# Changes to a nanobody modelled against CutA

The target was the bacterial divalent-cation tolerance protein CutA: MAPTALVVLTTLATDADARTLVTALLAERLIACGTLLPAGRSLYRWEGEVSEESEVVVLLKTDVSRWEALCRAVRERHPYEVPELLALRVDQGFEPYLSWLTSEVVG

The starting nanobody, numbered sequentially along its chain, was: EVQLLESGGGLVQPGGSLRLSCAASGFTISEHAMSWVRQAPGKGPEWVSGIKSSTSTKYYARSVEGRFTISRDNSKNTLYLQMNSLRAEDTAVYYCAKNDGPRDIRTSTNFDHRGQGTLVTVSS

The predicted pose of the binder on its target:
């Protein structure tokens, strides 16, 4: 019985931007939780060059049933032109946590 | 060849309005994030407003929010900035810019191309 929970990765330039996004997504019940990690460094390739920037990694916890709505909301709200939005399927989870997560986003 | 040509600047009194235009050629304006950036005499560039390509979500610097409106007309390949309730501190050369890369469009530095600019002077 595979969980339907997702951990979704995204990044933003600052902690303030990340808090703004997570707060909006929580208000729309598109996520149950957003965890902001301390700022890290991202290296990426663009037009033949390697760029390096500081970013805040955000772990969003939600359910498969909310994925499409989450994508739409992030596309509208995220200040990046092409934001990172990668969903990782949860293989196993602590059942009371999974139940809480589902109740927050599915109802 | 990518080109951006700003127009619509001029002298205006405080409280007045202007509409800036940016005619784009050599690329399709709707396929890229676009920004307005301004540079006041003796100051560094300041990002003013931007619009994302995919959702057309609009962003504004805090100093202009509620007074300025960014828009684009895809059929004319043209970007606009409607500026209302103008203040002396809005005096600057205004540049239309094509954002570079996938990152935050609210930047004063990461642009593929920038136009020659149009001067806006707000003075009594």

All structures and outcomes here were predicted by computer, and none was measured experimentally.

## K52N/T55S/D100E/D104S

K52N/T55S/D100E/D104S came out far behind its parent, the starting nanobody, in the prediction and was discarded. The parent's K52, in CDR2, had hydrogen-bonded to the backbone of target R75, H78 and Y80, its T55 to that of R75, and its D100 to target W46. Its D104 had rested against target P79 and Y80. Asparagine may have been too short to replace lysine, but the candidate had no reliable pose in which to check this.

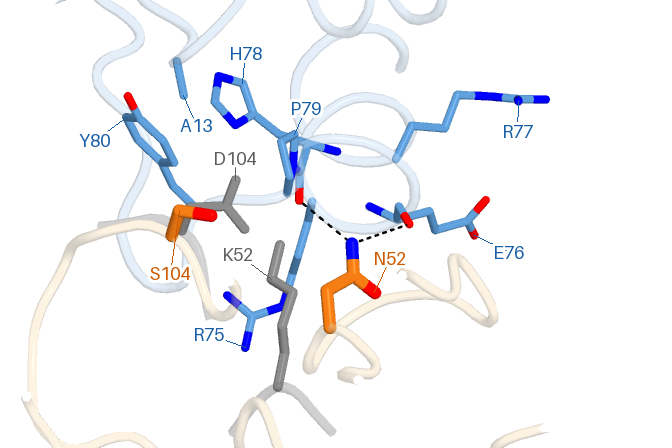
K52N and D104S near target R75 through Y80, with old side chains gray, new ones orange and target residues blue. The close-ups each come from a single predicted structure, whose polar contacts are dashed; the discussion ignores those that don't recur across predictions.

## I29F/D100S

With I29F/D100S, the prediction came out about level, and the parent stayed. Binder position 29 made no consistent target contact before or after. In CDR3, S100 kept the hydrogen bond to target W46 while removing a negative charge near target E47, which suggested that this repulsion had cost little.

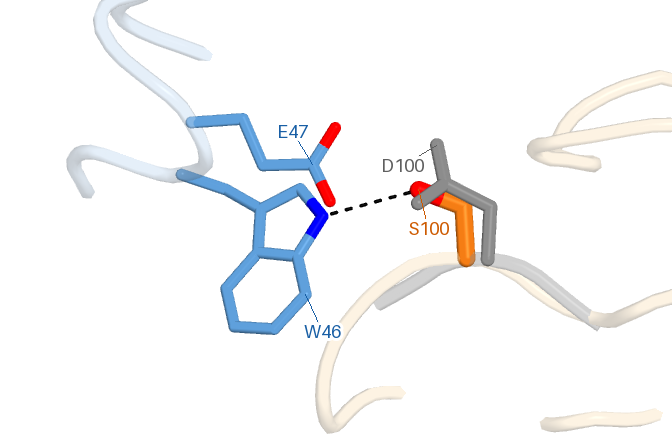
D100S beside target W46 and E47.

## A33S/D100S/R106L

The prediction put A33S/D100S/R106L far behind, and it was dropped. No dependable pose emerged. The parent's A33 had only grazed target E81, whereas its R106 had formed a salt bridge with target D17 and leaned on P79. Since D100S had appeared tolerable, losing that charge pair was a plausible cause, though A33S could have contributed.

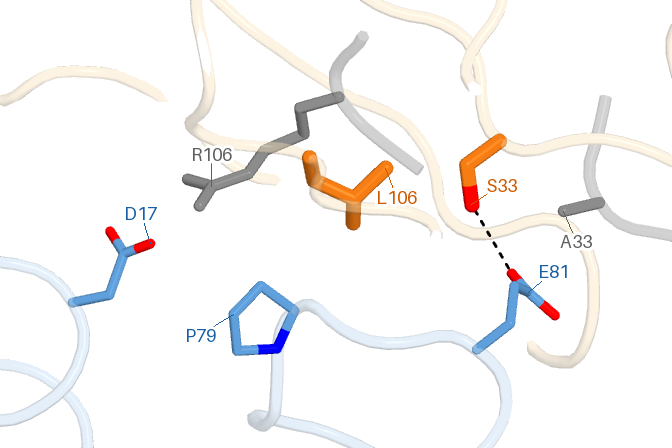
R106L and A33S with target D17, P79 and E81.

## A33S/R106K/T109V

A33S/R106K/T109V also fell far behind in the prediction and was rejected. Binder T109 had lacked a lasting target contact. Lysine preserved the charge at binder position 106, so arginine's longer reach and forked tip may have mattered at target D17. However, the pose was uncertain, and the recurring A33S was another possible explanation.

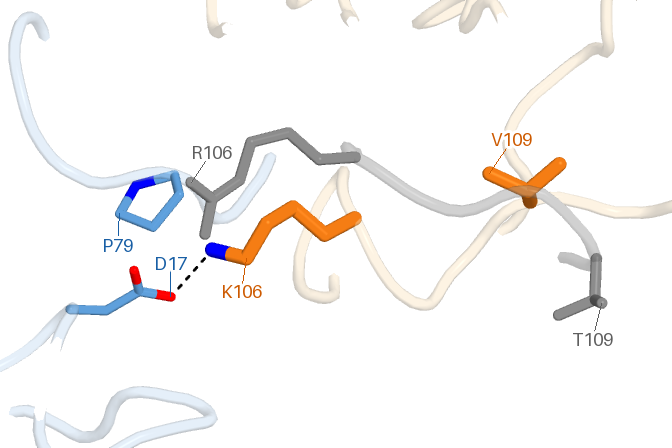
R106K and T109V with target D17 and P79.

## K52L/T57L/D104F/D112N

Candidate K52L/T57L/D104F/D112N came out far behind in the prediction, leaving the parent in place. It could not be positioned confidently on CutA. Leucine side chains could not reproduce the hydrogen bonds from binder K52 and T57 to the target backbone. Removing the binder's negative charges near target D17 and E47 apparently did not compensate, if it helped at all.

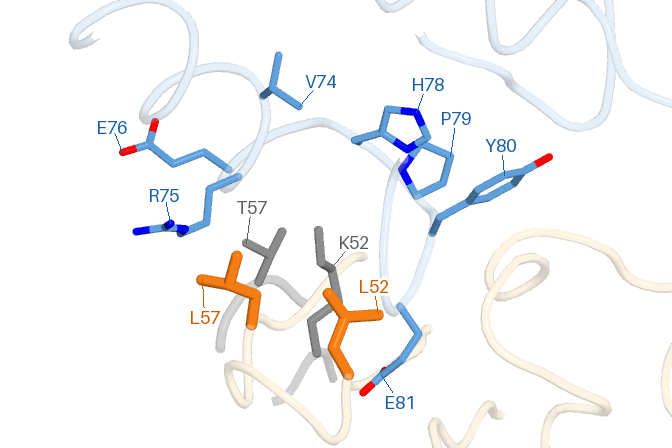
K52L and T57L near target R75, E76, H78 and Y80.

## T57Y/D100Y/G101V/R103F

T57Y/D100Y/G101V/R103F was set aside after landing far behind in the prediction. The parent's R103 had formed salt bridges with target E53 and E55, which phenylalanine could not make. The other changes added bulk where the binder approached target E76, W46 and E81. Without a trustworthy pose, crowding and lost charge pairing were both conjectures.

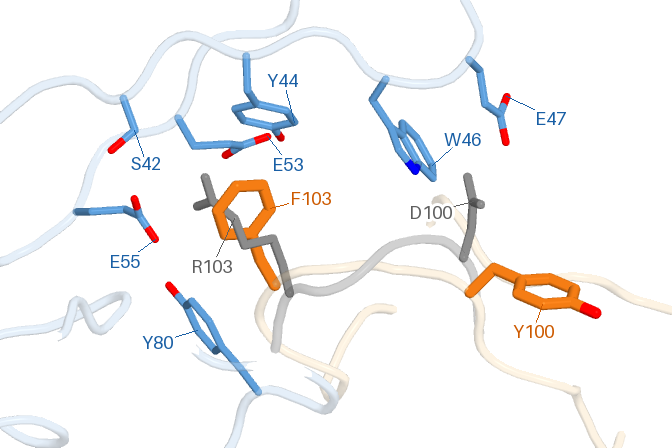
R103F and D100Y among target Y44, W46, E47, E53 and E55.

## Y59W/N110Y

Y59W/N110Y came out ahead in the prediction and became the parent. Binder Y59 had hydrogen-bonded to the backbone of target R77 and H78 and touched P79; W59 instead lay against that whole stretch. Binder N110 had brushed target E53, while Y110 found no regular partner. Elsewhere, binder T57 gained a hydrogen bond to target E76, and binder D100 lost both its bond to target W46 and its closeness to E47. The broader tryptophan ring plausibly suited this surface, although neither change was tested alone.

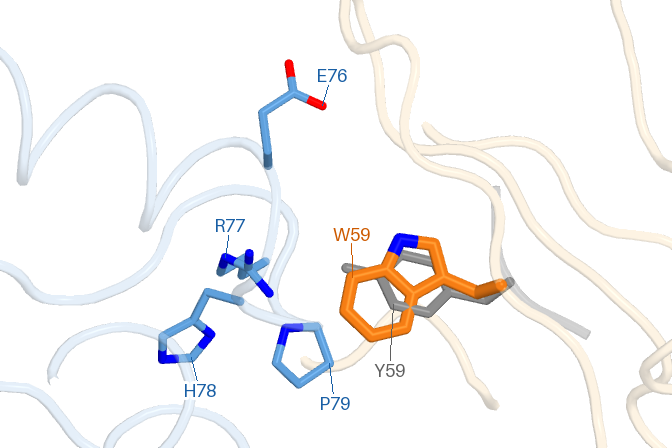
Y59W beside target E76, R77, H78 and P79.

## S56D/T57I/G101I/R103K

Against the new parent, S56D/T57I/G101I/R103K came out behind in the prediction and was not kept. Binder positions 56 and 57 lost their hydrogen bonds to target E76, though I57 still touched it. Binder K103 kept the salt bridge to target E55 but not E53. The new I101 lay against target Y44 and W46, while neighboring binder P102 lost its backbone bond to target E81. The added packing seemingly failed to repay the polar losses.

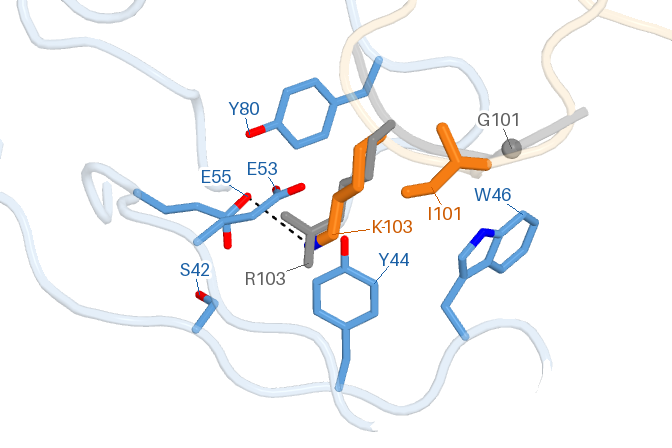
R103K and G101I with target Y44, W46, E53 and E55.

## P102R/R103G/T109S

The prediction placed P102R/R103G/T109S ahead, and these changes were carried forward. Binder R102 retained proline's backbone hydrogen bonds with target E81 and V82 and its packing against V82, but not W46. Binder G103 kept the backbone bond to target E81 while giving up the salt bridges to E53 and E55 and contact with Y44 and Y80. Binder position 109 still had no steady partner. These contacts did not explain the gain, but the salt bridges were evidently dispensable in this setting.

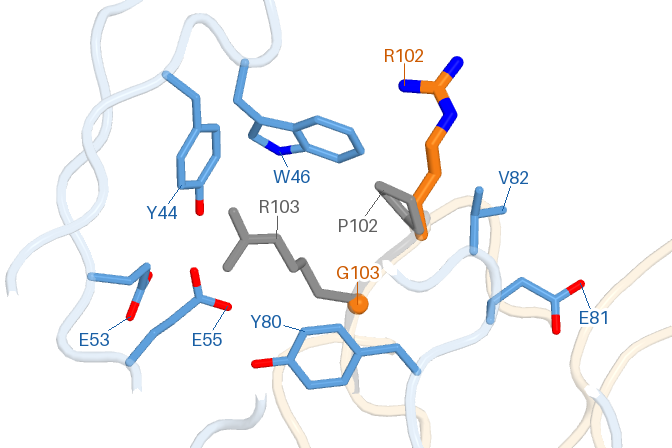
R103G and P102R near target Y44, W46, E53, E55, E81 and V82.

## S56G/W59Y/R102S/I105V

S56G/W59Y/R102S/I105V finished far behind in the prediction and went no further. In the parent, S56 had hydrogen-bonded to target E76, W59 had covered target R77 through P79, and R102 and I105 had pressed against target V82 and E81, respectively. Every replacement was smaller, so the interface may have been thinned in too many places, but no credible pose was available to confirm it.

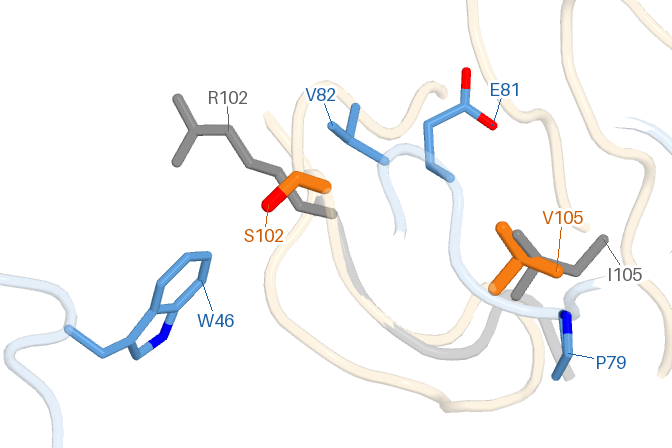
R102S and I105V with target W46, P79, E81 and V82.

## S53R/T57D

S53R/T57D came out behind in the prediction, so the parent was retained. Binder R53 reached target W46 and formed a salt bridge with E47, binder D57 paired with target R75, and binder S54 gained hydrogen bonds to target E81. Meanwhile, the binder lost the S53 side-chain bond to target E81, the T55 and T57 contacts with target E76, and the K52 bond to the backbone of target R75. The new charge pairs may have drawn CDR2 out of a more favorable position.

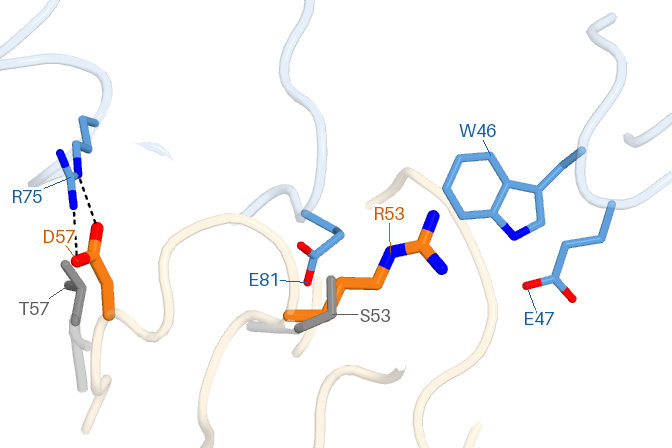
S53R and T57D with target W46, E47, R75 and E81, the old binder superimposed on the new pose.

## S56G/W59Y/R102P/G103R

In the prediction, S56G/W59Y/R102P/G103R ended up behind and was discarded. It restored the starting residues at binder positions 59, 102 and 103, including the R103 salt bridges to target E53 and E55. Binder G56 lost serine's bonds to target E76, and binder K52 and T57 stopped packing against target E81 and E76. Extra salt bridges again seemed a poor trade for CDR2 contacts.

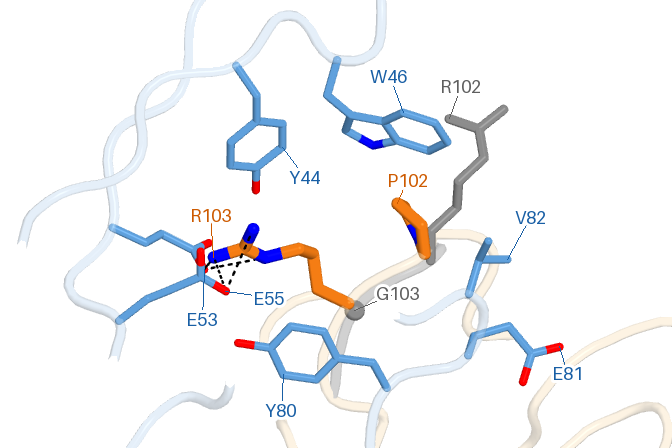
G103R and R102P among target Y44, W46, E53, E55 and V82.

## S53N/R106F

S53N/R106F came out far behind in the prediction and was dropped. Its placement on CutA was unresolved. The parent's S53 had hydrogen-bonded to target E81, and its R106 had paired with target D17. Another replacement of R106 had thus accompanied a large setback, this time without A33S. That strengthened the case for arginine, although S53N could also have been responsible.

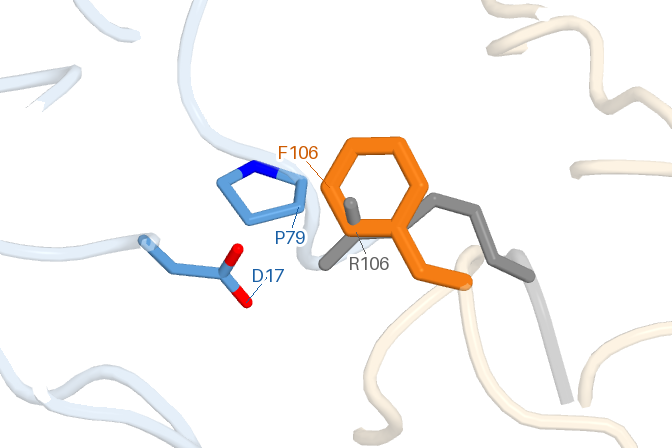
R106F beside target D17 and P79.

## H32Y/T55W/T57V/N99F

H32Y/T55W/T57V/N99F moved ahead in the prediction and took over as parent. Binder T55 had touched target E76, whereas W55 lay against target R75. Binder V57 gave up threonine's hydrogen bonds and nestled against target R75 and E76. Binder F99, unlike the asparagine, packed against target E81, which binder position 32 still only skimmed.

Elsewhere, the backbone of binder A33 bonded to target E81, and binder R102 met target Y44. Binder K52 lost its bond to target R75, and binder D100 again approached target E47. Covering the nonpolar stems of charged target side chains may have helped, but no single change could be credited.

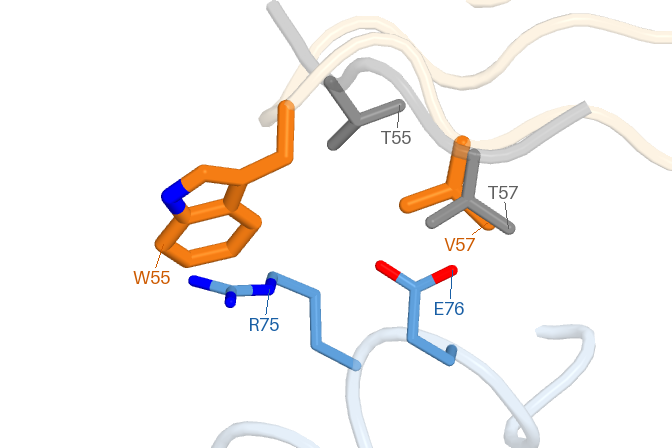
T57V and T55W with target R75 and E76, the old binder overlaid on the new pose.

## S54K/S56G/T107D

Candidate S54K/S56G/T107D came out ahead in the prediction and was adopted. None of these binder positions consistently touched CutA before or after, so the effect was presumably indirect, perhaps through loop shape. Binder W59 gained a hydrogen bond to the backbone of target E76, and binder Y110 bonded to target E53. Binder K52 and R106 lost their packing against target E81 and P79, respectively.

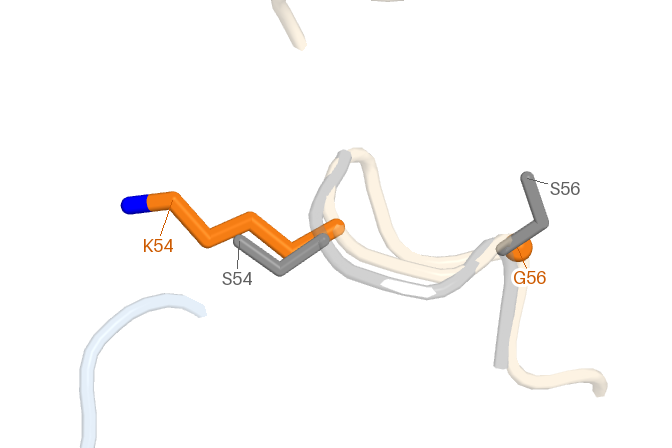
S54K and S56G, with no target residue near enough to draw.

## W55T/V57S

W55T/V57S fell behind in the prediction, and the parent stood. Binder T55 still touched target R75. Binder S57 exchanged valine's packing against target R75 and E76 for a hydrogen bond to the E76 backbone, while binder W59 lost its own bond there. Together, tryptophan and valine appeared to fit this helix better than the small polar pair.

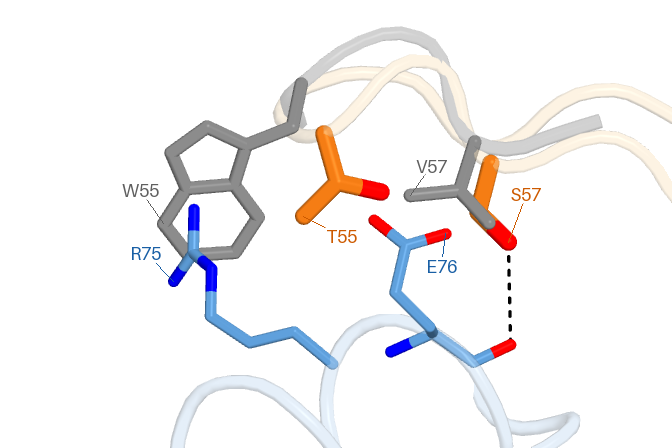
V57S and W55T beside target R75 and E76.

## The resulting design

The best design overall was the S54K/S56G/T107D candidate, which had inherited Y59W/N110Y, P102R/R103G/T109S and H32Y/T55W/T57V/N99F. It came out far ahead of the starting nanobody in the prediction, with a confidently modelled interface.

Its sequence was: EVQLLESGGGLVQPGGSLRLSCAASGFTISEYAMSWVRQAPGKGPEWVSGIKSKWGVKWYARSVEGRFTISRDNSKNTLYLQMNSLRAEDTAVYYCAKFDGRGDIRDSSYFDHRGQGTLVTVSS

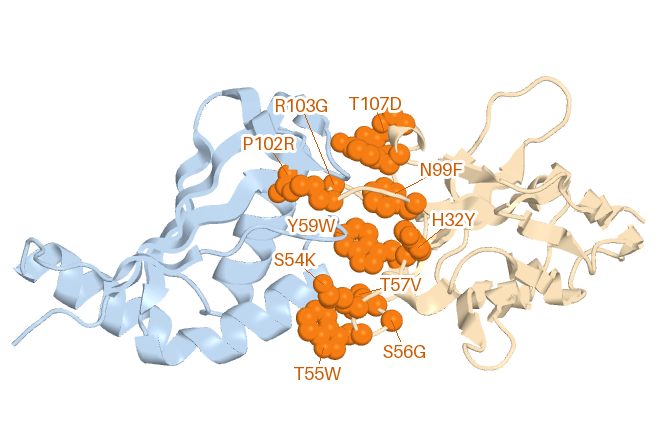
The whole complex, with CutA pale blue, the nanobody pale orange and side chains that differ from the start as orange spheres.

## What the predictions favored

The predictions favored a binder that gripped target R75 through V82, largely through hydrogen bonds involving the backbone. The main chain of binder residues 102, 103 and 105 paired with target P79, E81 and V82, and glycine sufficed at 103 alongside R102. In the best design, that arginine also reached target E55 and the rings of Y44, W46 and Y80.

Among binder side chains, the favored polar set was a long, positive donor at 52 for the backbone of target H78 and Y80, a small hydroxyl at 53 for target E81, and arginine at 106 for target D17. Around these, binder W55, V57 and W59 covered target R75 through P79, and binder F99 lay against target E81.

The predictions argued against replacing binder K52, S53 or R106, shrinking several packing residues at once, or adding salt bridges at the expense of existing CDR2 contacts. Because every candidate combined changes, these preferences for individual positions remained inferences.